# Fitting an antibody to ferrous iron transport protein A

This site on bacterial ferrous iron transport protein A posed a mixed chemical problem: exposed nonpolar side chains lay among acidic and basic ones. A binder had to cover the greasy patches without leaving buried charges unpaired. All structures and binding effects described here were computed, and none was measured experimentally.

Target sequence: MNRLTNVKAGKRAVLVSIDGGRCAEMRLAEMGFLPGVEIQVINNSGIGPLTVNIKGTKMALGHGLARKILVKEEQQCLK

Starting antibody Fv: VH: QVQLKESGPGILQPSQTLSLTCSFSGFSLSEDVFGVSWIRQPSGKGLEWLAHIYAEDDKYYNPSLKSRLKISKDTSNNQVFLKITSVDTADTATYYCVQRSLGYWGQGTSVTVSS VL: DIVLTQSPGSLAVSLGQRATISCRASESVVRLGFKYMHWYQQKPGQPPKLLIYRASYSQSGIPDRFSGSGSRTDFTLTINPVEADDVATYYCQQDKNYPYTFGAGTKLEIK

Folding the sequences together gives this model.
Amino acid sequence: MNRLTNVKAGKRAVLVSIDGGRCAEMRLAEMGFLPGVEIQVINNSGIGPLTVNIKGTKMALGHGLARKILVKEEQQCLK
Amino acid sequence: QVQLKESGPGILQPSQTLSLTCSFSGFSLSEDVFGVSWIRQPSGKGLEWLAHIYAEDDKYYNPSLKSRLKISKDTSNNQVFLKITSVDTADTATYYCVQRSLGYWGQGTSVTVSS
Amino acid sequence: DIVLTQSPGSLAVSLGQRATISCRASESVVRLGFKYMHWYQQKPGQPPKLLIYRASYSQSGIPDRFSGSGSRTDFTLTINPVEADDVATYYCQQDKNYPYTFGAGTKLEIK
């Protein structure tokens, strides 16, 4: 498992947990960051905001919130 | 690579204050929100959570010991501290510092409160 | 406080068989769909090792024969097949509410 902020652009990950307190959990849940949701990382410079896609919606996610998201990176899919 | 290491006095007398230090590497409280917990385990017994501190300095304590516990941090030196006042023999245990969200535990430090 | 009751307290399982360990919480450990239940393995003289995070997600480096399931108050750790290296004490732990609490442990042995 890894922090969302450490997932390289072009990778997909599944949301496992939000760790940063109940306020962070509620705020991110309202934005659609829920258990089992797939997150596609579109842009990640490593030090600034991330651009992600969740359920077809692109959004910018500040580093402070993104670092609270714990994910499991998806293995290469059998296609 | 995340590593945590506890240090403490080993042995102390009843009524003294137990001071514990967690030194860690592979993450920084200034850049990482996961925070650090203290957990203890008496020999041959179960695990008891004591306290947690977040990067933003939010602190949480086990209510059963809250009046005796103080958690703090030194972000620049990658250290977290725990003080337990007025110790007695029931405080004899192995003490762990833990980065819980990713499941990293220190090796533990043994503390004995001898009568 | 959320009390976690593990059963059984100990079990002996033959190599290659299935071991099932139960953890029951005194109240729901679910919030916003997140399951605040975790499983640890502890061998003598070692710190606990995280096996299963958020009820069903295996920690990195944990063999696929370890799996977790459950919801609300009833959770299960399954070891299938059991191997000799699995002799240990297993703990469930919740972090939904303060104080965070652990089950009393289940000791697994090979018979």
């Amino acid at each position: 498992m890894n922090r969302l902020t450490n997932v390289k652009a072009g990778k997909r990950a599944v949301l496992v947990s939000i760790d940063g307190g109940r306020c962070a959990e509620m705020r991110l849940a309202e934005m659609g960051f829920l258990p089992g949701v797939e997150i596609q990382v579109i842009n990640n410079s490593g030090i600034g905001p991330l651009t992600v896609n969740i359920k077809g919606t692109k959004m910018a996610l500040g580093h402070g919130l993104a670092r609270k998201i714990l994910v499991k990176e998806e293995q290469q899919c059998l296609k | 690579q995340v590593q945590l290491k506890e240090s403490g006095p080993g042995i102390l007398q009843p009524s003294q204050t137990l001071s514990l230090t967690c030194s860690f590497s592979g993450f920084s409280l200034s850049e990482d929100v996961f925070g650090v917990s203290w957990i203890r385990q008496p020999s041959g017994k179960g695990l008891e959570w004591l306290a947690h501190i977040y990067a933003e300095d939010d602190k949480y304590y086990n209510p059963s010991l809250k009046s005796r516990l103080k958690i703090s941090k030194d972000t620049s030196n990658n250290q977290v501290f725990l003080k337990i006042t007025s110790v007695d023999t029931a405080d004899t245990a192995t003490y762990y510092c833990v980065q819980r969200s990713l499941g990293y535990w220190g090796q533990g430090t043994s503390v004995t409160v001898s009568s | 406080d959320i009390v976690l009751t593990q059963s059984p307290g100990s079990l002996a399982v033959s190599l290659g068989q299935r071991a099932t360990i139960s953890c029951r919480a005194s109240e729901s450990v679910v919030r916003l769909g997140f399951k605040y239940m975790h499983w640890y393995q502890q061998k003598p003289g070692q710190p606990p090792k995280l096996l299963i995070y958020r009820a069903s997600y295996s920690q990195s480096g944990i063999p696929d024969r370890f799996s977790g399931s459950g919801s609300r108050t009833d959770f299960t750790l399954t070891i299938n097949p059991v191997e000799a290296d699995d002799v240990a004490t297993y703990y469930c732990q919740q972090d939904k509410n303060y104080p965070y609490t652990f089950g009393a442990g289940t000791k697994l042995e090979i018979k």

Numbering runs sequentially along each chain. Each variant was compared with the template, the best design so far, and its mutations were kept only where stated.

## The heavy-chain loops and the light-chain contact surface

Heavy-chain F34P with light-chain G33P ranked far lower than the starting template. The phenylalanine had rested against target Arg3, Asp19 and Leu70, while the glycine grazed target Pro35. No reliable pose emerged, but proline restricts the backbone and may have distorted either loop.

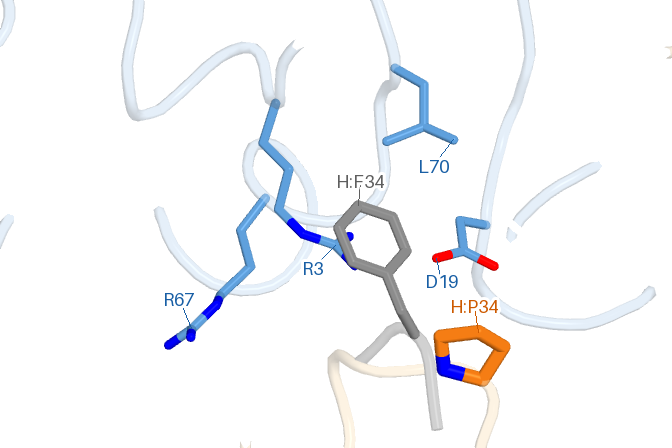
Heavy-chain F34P near target Arg3, Asp19, Arg67 and Leu70, with the old side chain gray, the new one orange and target residues blue. Only one of the repeated predictions is pictured each time, with dashes for its possible hydrogen bonds; some don't hold up in repeat predictions, and the text doesn't count them.

Light-chain L32W/Y57L was predicted to bind worse. The leucine had contacted target Glu25 and Met26, and the tyrosine target Val16. The variant could not be placed confidently, so crowding by tryptophan and poorer coverage by leucine remained conjectures.

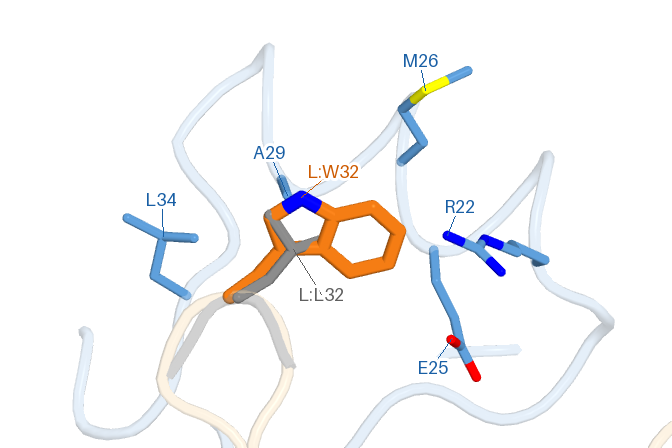
Light-chain L32W near target Arg22, Glu25, Met26, Ala29 and Leu34.

For heavy-chain Y54H with light-chain Y36A, the predicted effect was strongly negative. The heavy-chain tyrosine had lain against target Gly20, and the light-chain tyrosine had hydrogen-bonded to target Glu25. The new arrangement was uncertain, but alanine's methyl group cannot supply that bond.

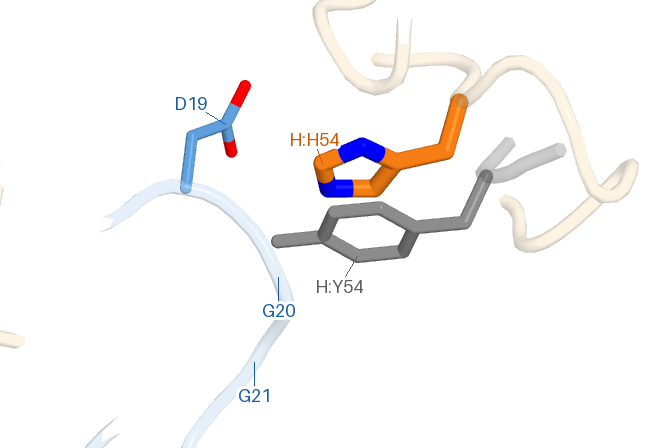
Heavy-chain Y54H beside target Asp19, Gly20 and Gly21.

Heavy-chain V33Q with light-chain Y53E ranked lower. The valine had touched target Arg67 and Lys68. The framework tyrosine had covered target Met1, Val16, Ser17 and Leu70, hydrogen-bonding to the serine. Glutamate plausibly suited this largely nonpolar patch poorly, although no dependable pose confirmed it.

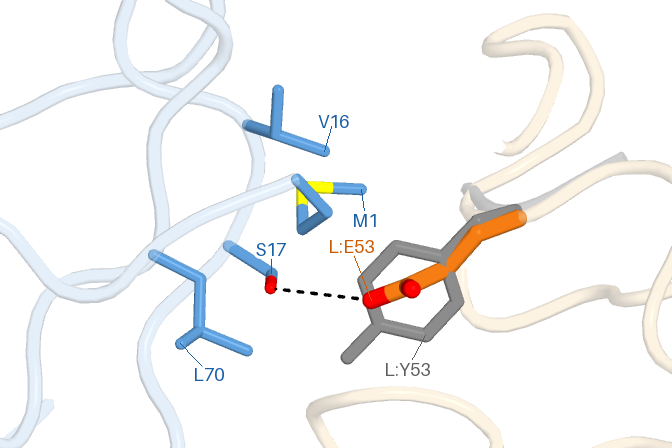
Light-chain Y53E with target Met1, Val16, Ser17 and Leu70.

Heavy-chain D32F with light-chain F34L was predicted to impair binding severely. The aspartate had formed a salt bridge with target Arg3, and the phenylalanine had spanned target Leu15, Ser17, Ile18, Leu34 and Pro35. Losing either the charge or the broad ring could have mattered, and the new contacts were unresolved.

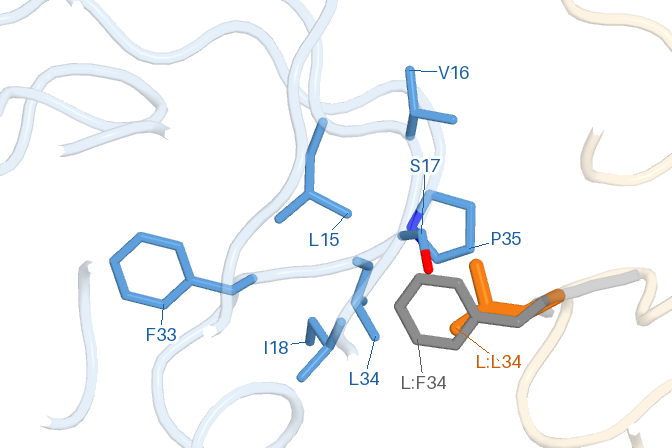
Light-chain F34L, laid onto the earlier pose, among target Leu15, Ser17, Ile18, Leu34 and Pro35.

Light-chain L32P/Q59A ranked much lower. The leucine had met target Glu25 and Met26, whereas the glutamine only brushed target Met1. That made proline the likelier cause, though there was no trustworthy pose to inspect.

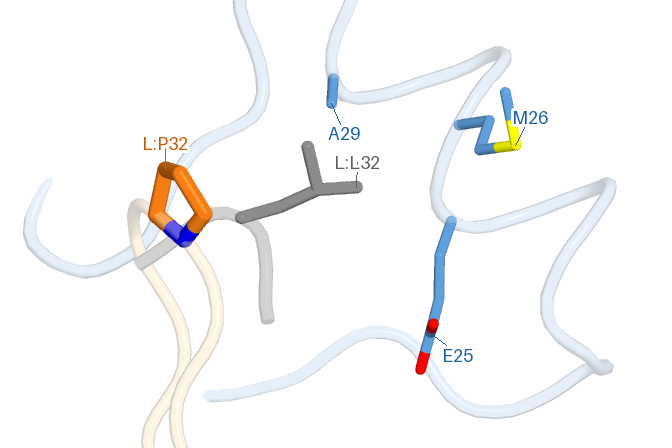
Light-chain L32P, laid onto the earlier pose, near target Glu25, Met26 and Ala29.

## Around the target's acidic residues

Heavy-chain S101A with light-chain Y36K was predicted to bind better, and became the template. Alanine packed against target Asp19, where serine had made a hydrogen bond. Lysine replaced tyrosine's hydrogen bond to target Glu25 with a salt bridge. Pairing opposite charges offered a plausible explanation, but neither mutation was tested alone.

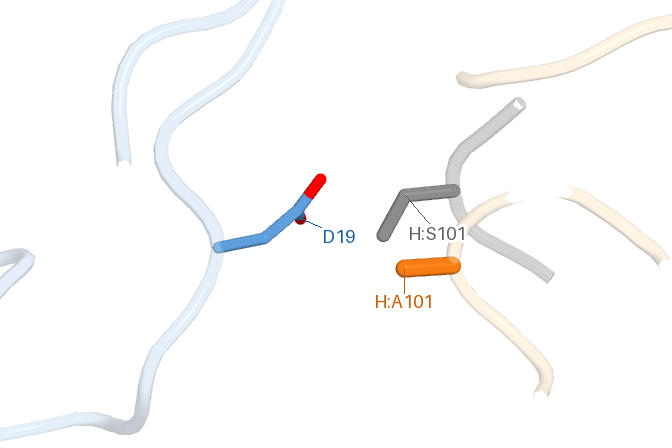
Heavy-chain S101A beside target Asp19.

The predicted effect of light-chain Y53D/R54F was sharply negative. In the new template, the tyrosine had hydrogen-bonded to target Asp19, while the arginine formed a salt bridge with it and a hydrogen bond with target Ser17. The variant's placement was unclear, but its added aspartate may have repelled the target's.

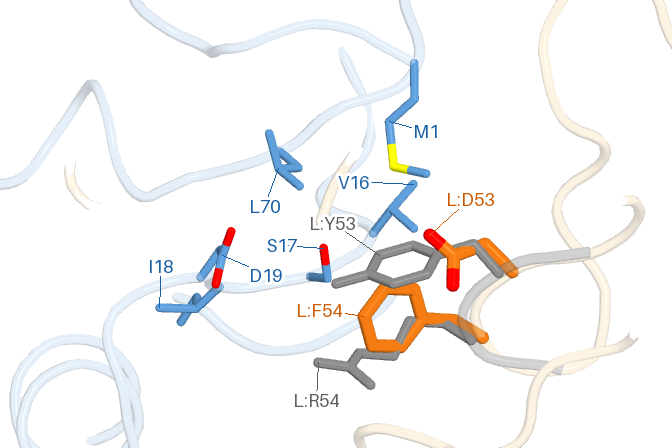
Light-chain Y53D/R54F with target Met1, Val16, Ser17, Asp19 and Leu70.

## The target's nonpolar patches

Light-chain L32G/G33A was predicted to bind much worse. It removed the side chain that had met target Glu25 and Met26 and added a methyl group near target Pro35. Without a credible pose, lost packing could not be separated from altered loop shape.

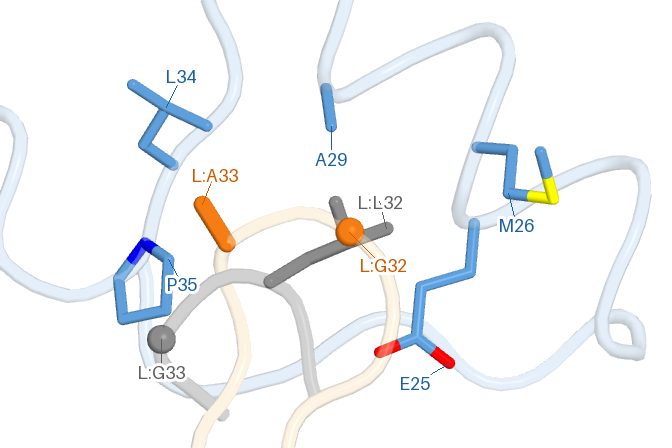
Light-chain L32G/G33A near target Glu25, Met26, Ala29, Leu34 and Pro35.

Heavy-chain A55V with light-chain Y57W ranked far higher, and both mutations were kept. Where tyrosine had reached only target Val16, tryptophan covered target Val14, Val16 and Lys72. Heavy-chain Glu31 also gained a backbone hydrogen bond to target Arg3. The larger ring probably helped by burying more nonpolar surface. Heavy-chain position 55 made no lasting contact before or after, though an indirect contribution remained possible.

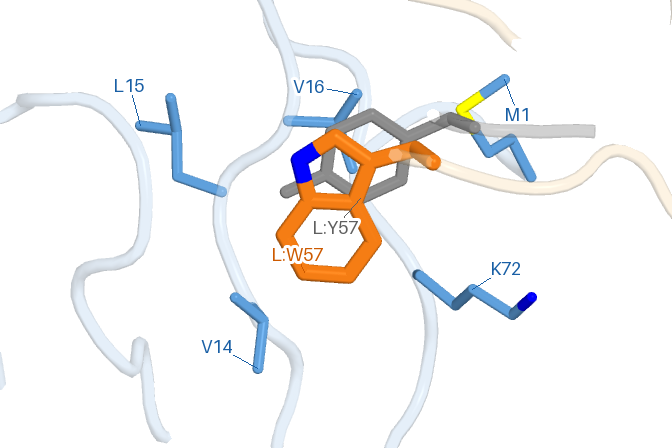
Light-chain Y57W with target Val14, Val16 and Lys72.

## CDR-H1 and the target's basic residues

Heavy-chain F34P/L102Q was predicted to impair binding. Proline retained phenylalanine's contact with target Arg3 but lost target Asp19 and Lys68, and neighbouring heavy-chain Val33 left target Arg67 and Lys68. Glutamine still touched target Leu70 and added a hydrogen bond to target Arg3, but the gains apparently did not offset the disturbed loop.

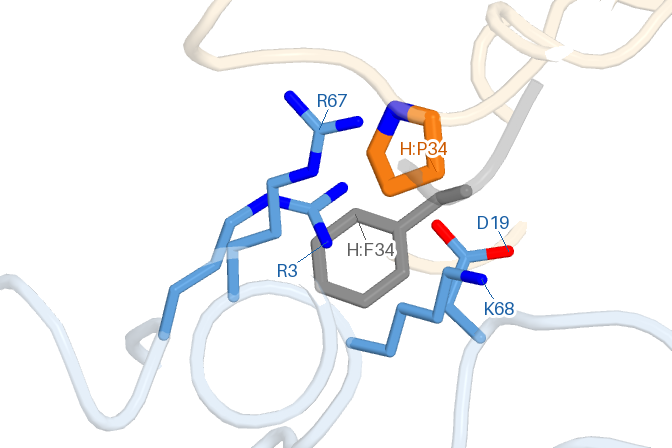
Heavy-chain F34P near target Arg3, Asp19, Arg67 and Lys68, with the old binder laid onto the new pose.

Heavy-chain F34L with light-chain F34I ranked far lower. The heavy-chain leucine settled against target Arg3 and Arg67 as its loop changed partners. The light-chain isoleucine kept only target Pro35, giving up target Leu15, Ser17, Ile18, Glu25 and Leu34. A smaller, branched side chain seemed unable to replace the flat ring there.

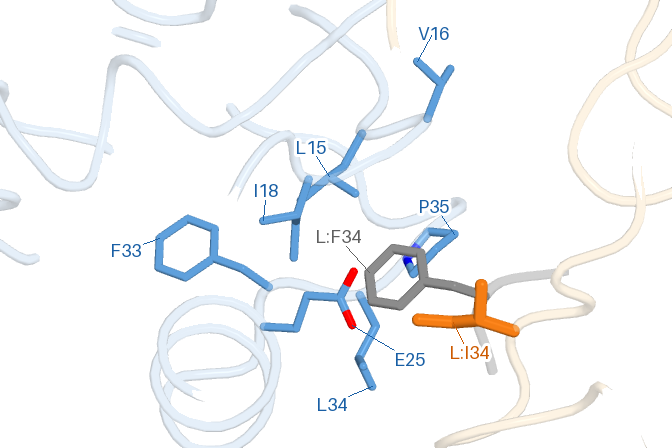
Light-chain F34I among target Leu15, Ile18, Glu25, Leu34 and Pro35.

For heavy-chain V33I with light-chain S58D, the predicted effect was strongly negative. Valine had leaned on target Arg67 and Lys68, whereas isoleucine merely skimmed target Arg3. Aspartate, like serine, hardly reached target Lys72. The variant seemingly lost packing without gaining a salt bridge.

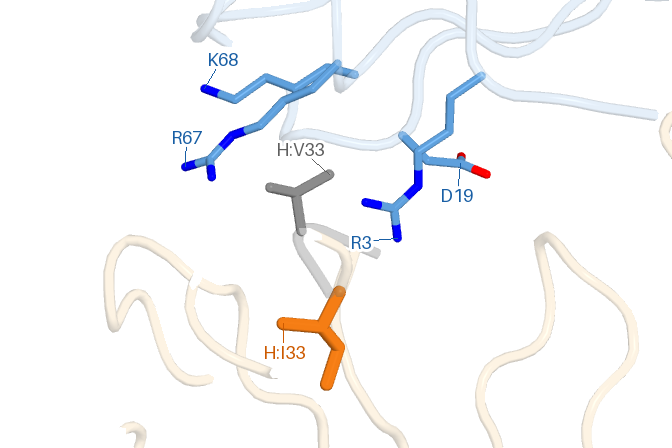
Heavy-chain V33I with target Arg3, Asp19, Arg67 and Lys68.

Heavy-chain F34L with light-chain R54S was predicted to improve binding, and became the template. Leucine kept target Arg3 and exchanged target Asp19 and Lys68 for Arg67. Heavy-chain Glu31 formed a salt bridge with target Arg67, and heavy-chain Asp32 and Val33 made backbone hydrogen bonds to target Arg3. These gains may have outweighed the loop's former contacts and the light-chain arginine's lost bonds to target Ser17 and Asp19. The result also suggested that light-chain F34I had been the liability in the earlier pairing with heavy-chain F34L.

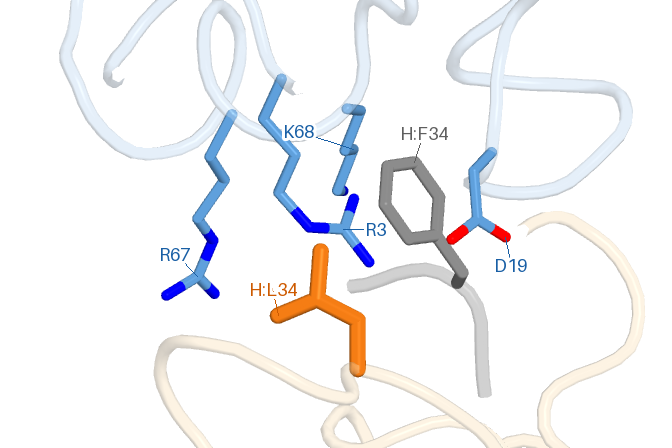
Heavy-chain F34L near target Arg3, Asp19, Arg67 and Lys68, with the old binder laid onto the new pose.

Heavy-chain L34N/Y54T ranked lower. Asparagine touched target Asp19 instead of Arg3 and Arg67, and heavy-chain Val33 lost its backbone bond to target Arg3. Threonine failed to reach target Gly20 and Gly21, whose exposed backbone probably suited tyrosine's flat ring. Extra light-chain packing apparently did not compensate.

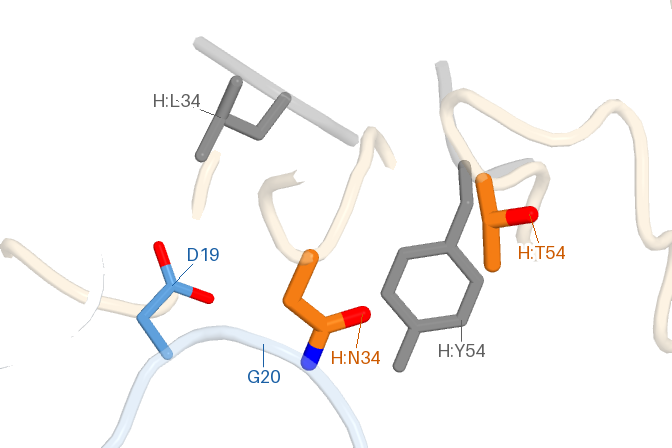
Heavy-chain L34N/Y54T near target Asp19 and Gly20, with the old binder laid onto the new pose.

## The flanks of the site

Light-chain L32P/N97S was predicted to bind far worse. Proline lost leucine's contact with target Met26, while light-chain position 97 had no stable partner in either form. Light-chain Phe34 also lost target Leu15 and Ser17, and light-chain Trp57 lost target Lys72, suggesting that a backbone disturbance had spread.

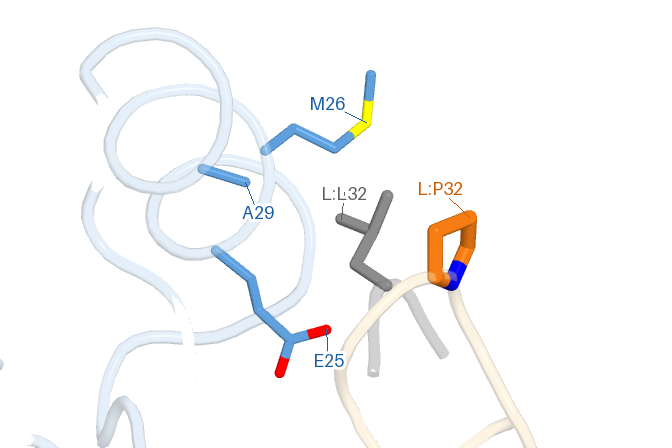
Light-chain L32P beside target Glu25, Met26 and Ala29.

Heavy-chain L34F with light-chain W57Y ranked much lower. Phenylalanine added target Asp19, Gly20 and Lys68 to leucine's contacts, but heavy-chain Glu56 replaced Glu31 as the partner of target Arg67, and heavy-chain Leu102 left target Leu70. Tyrosine kept target Val16 while uncovering Val14 and Lys72. This fitted a preference for tryptophan, although either reversion could have contributed.

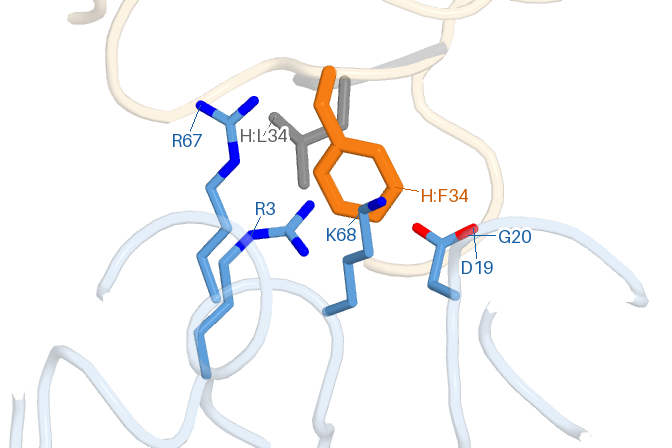
Heavy-chain L34F with target Arg3, Asp19, Gly20, Arg67 and Lys68.

## The whole interface

The best design carried heavy-chain F34L/A55V/S101A and light-chain Y36K/R54S/Y57W. It ranked far higher than the starting antibody, and its interface was predicted with confidence.

Final sequence: VH: QVQLKESGPGILQPSQTLSLTCSFSGFSLSEDVLGVSWIRQPSGKGLEWLAHIYVEDDKYYNPSLKSRLKISKDTSNNQVFLKITSVDTADTATYYCVQRALGYWGQGTSVTVSS VL: DIVLTQSPGSLAVSLGQRATISCRASESVVRLGFKKMHWYQQKPGQPPKLLIYSASWSQSGIPDRFSGSGSRTDFTLTINPVEADDVATYYCQQDKNYPYTFGAGTKLEIK

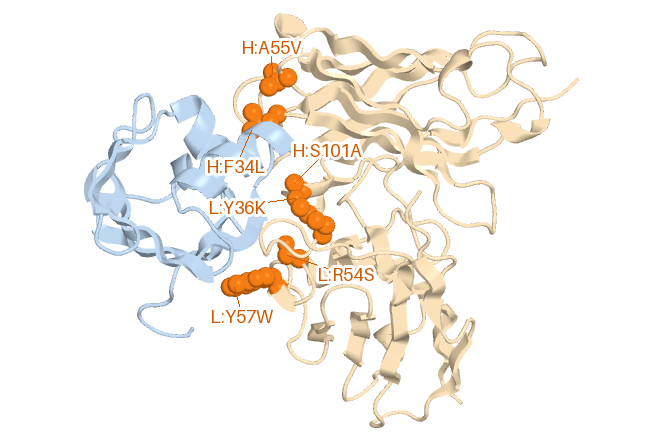
The final complex, with the target pale blue, the binder pale orange and side chains that differ from the start as orange spheres.

Because mutations came in pairs, preferences at single positions remained inferences. On the light chain, the predictions favored broad aromatic side chains over the target's nonpolar patches: Phe34 against target Leu15, Ile18, Leu34 and Pro35, Tyr53 against target Met1 and Val16, and Trp57 across target Val14, Val16 and Lys72. They also favored light-chain Leu32 on target Met26 and a positive light-chain Lys36 opposite target Glu25.

On the heavy chain, they favored a compact Val33 and an aliphatic Leu34, in a loop offering backbone hydrogen bonds to target Arg3 and an acidic side chain to target Arg67. An aromatic heavy-chain Tyr54 suited target Gly20 and Gly21, with a small heavy-chain Ala101 beside target Asp19.

The predictions argued against prolines at the tested CDR-H1 and CDR-L1 positions, acidic residues at light-chain position 53, and smaller replacements for light-chain Phe34, light-chain Trp57 or heavy-chain Tyr54.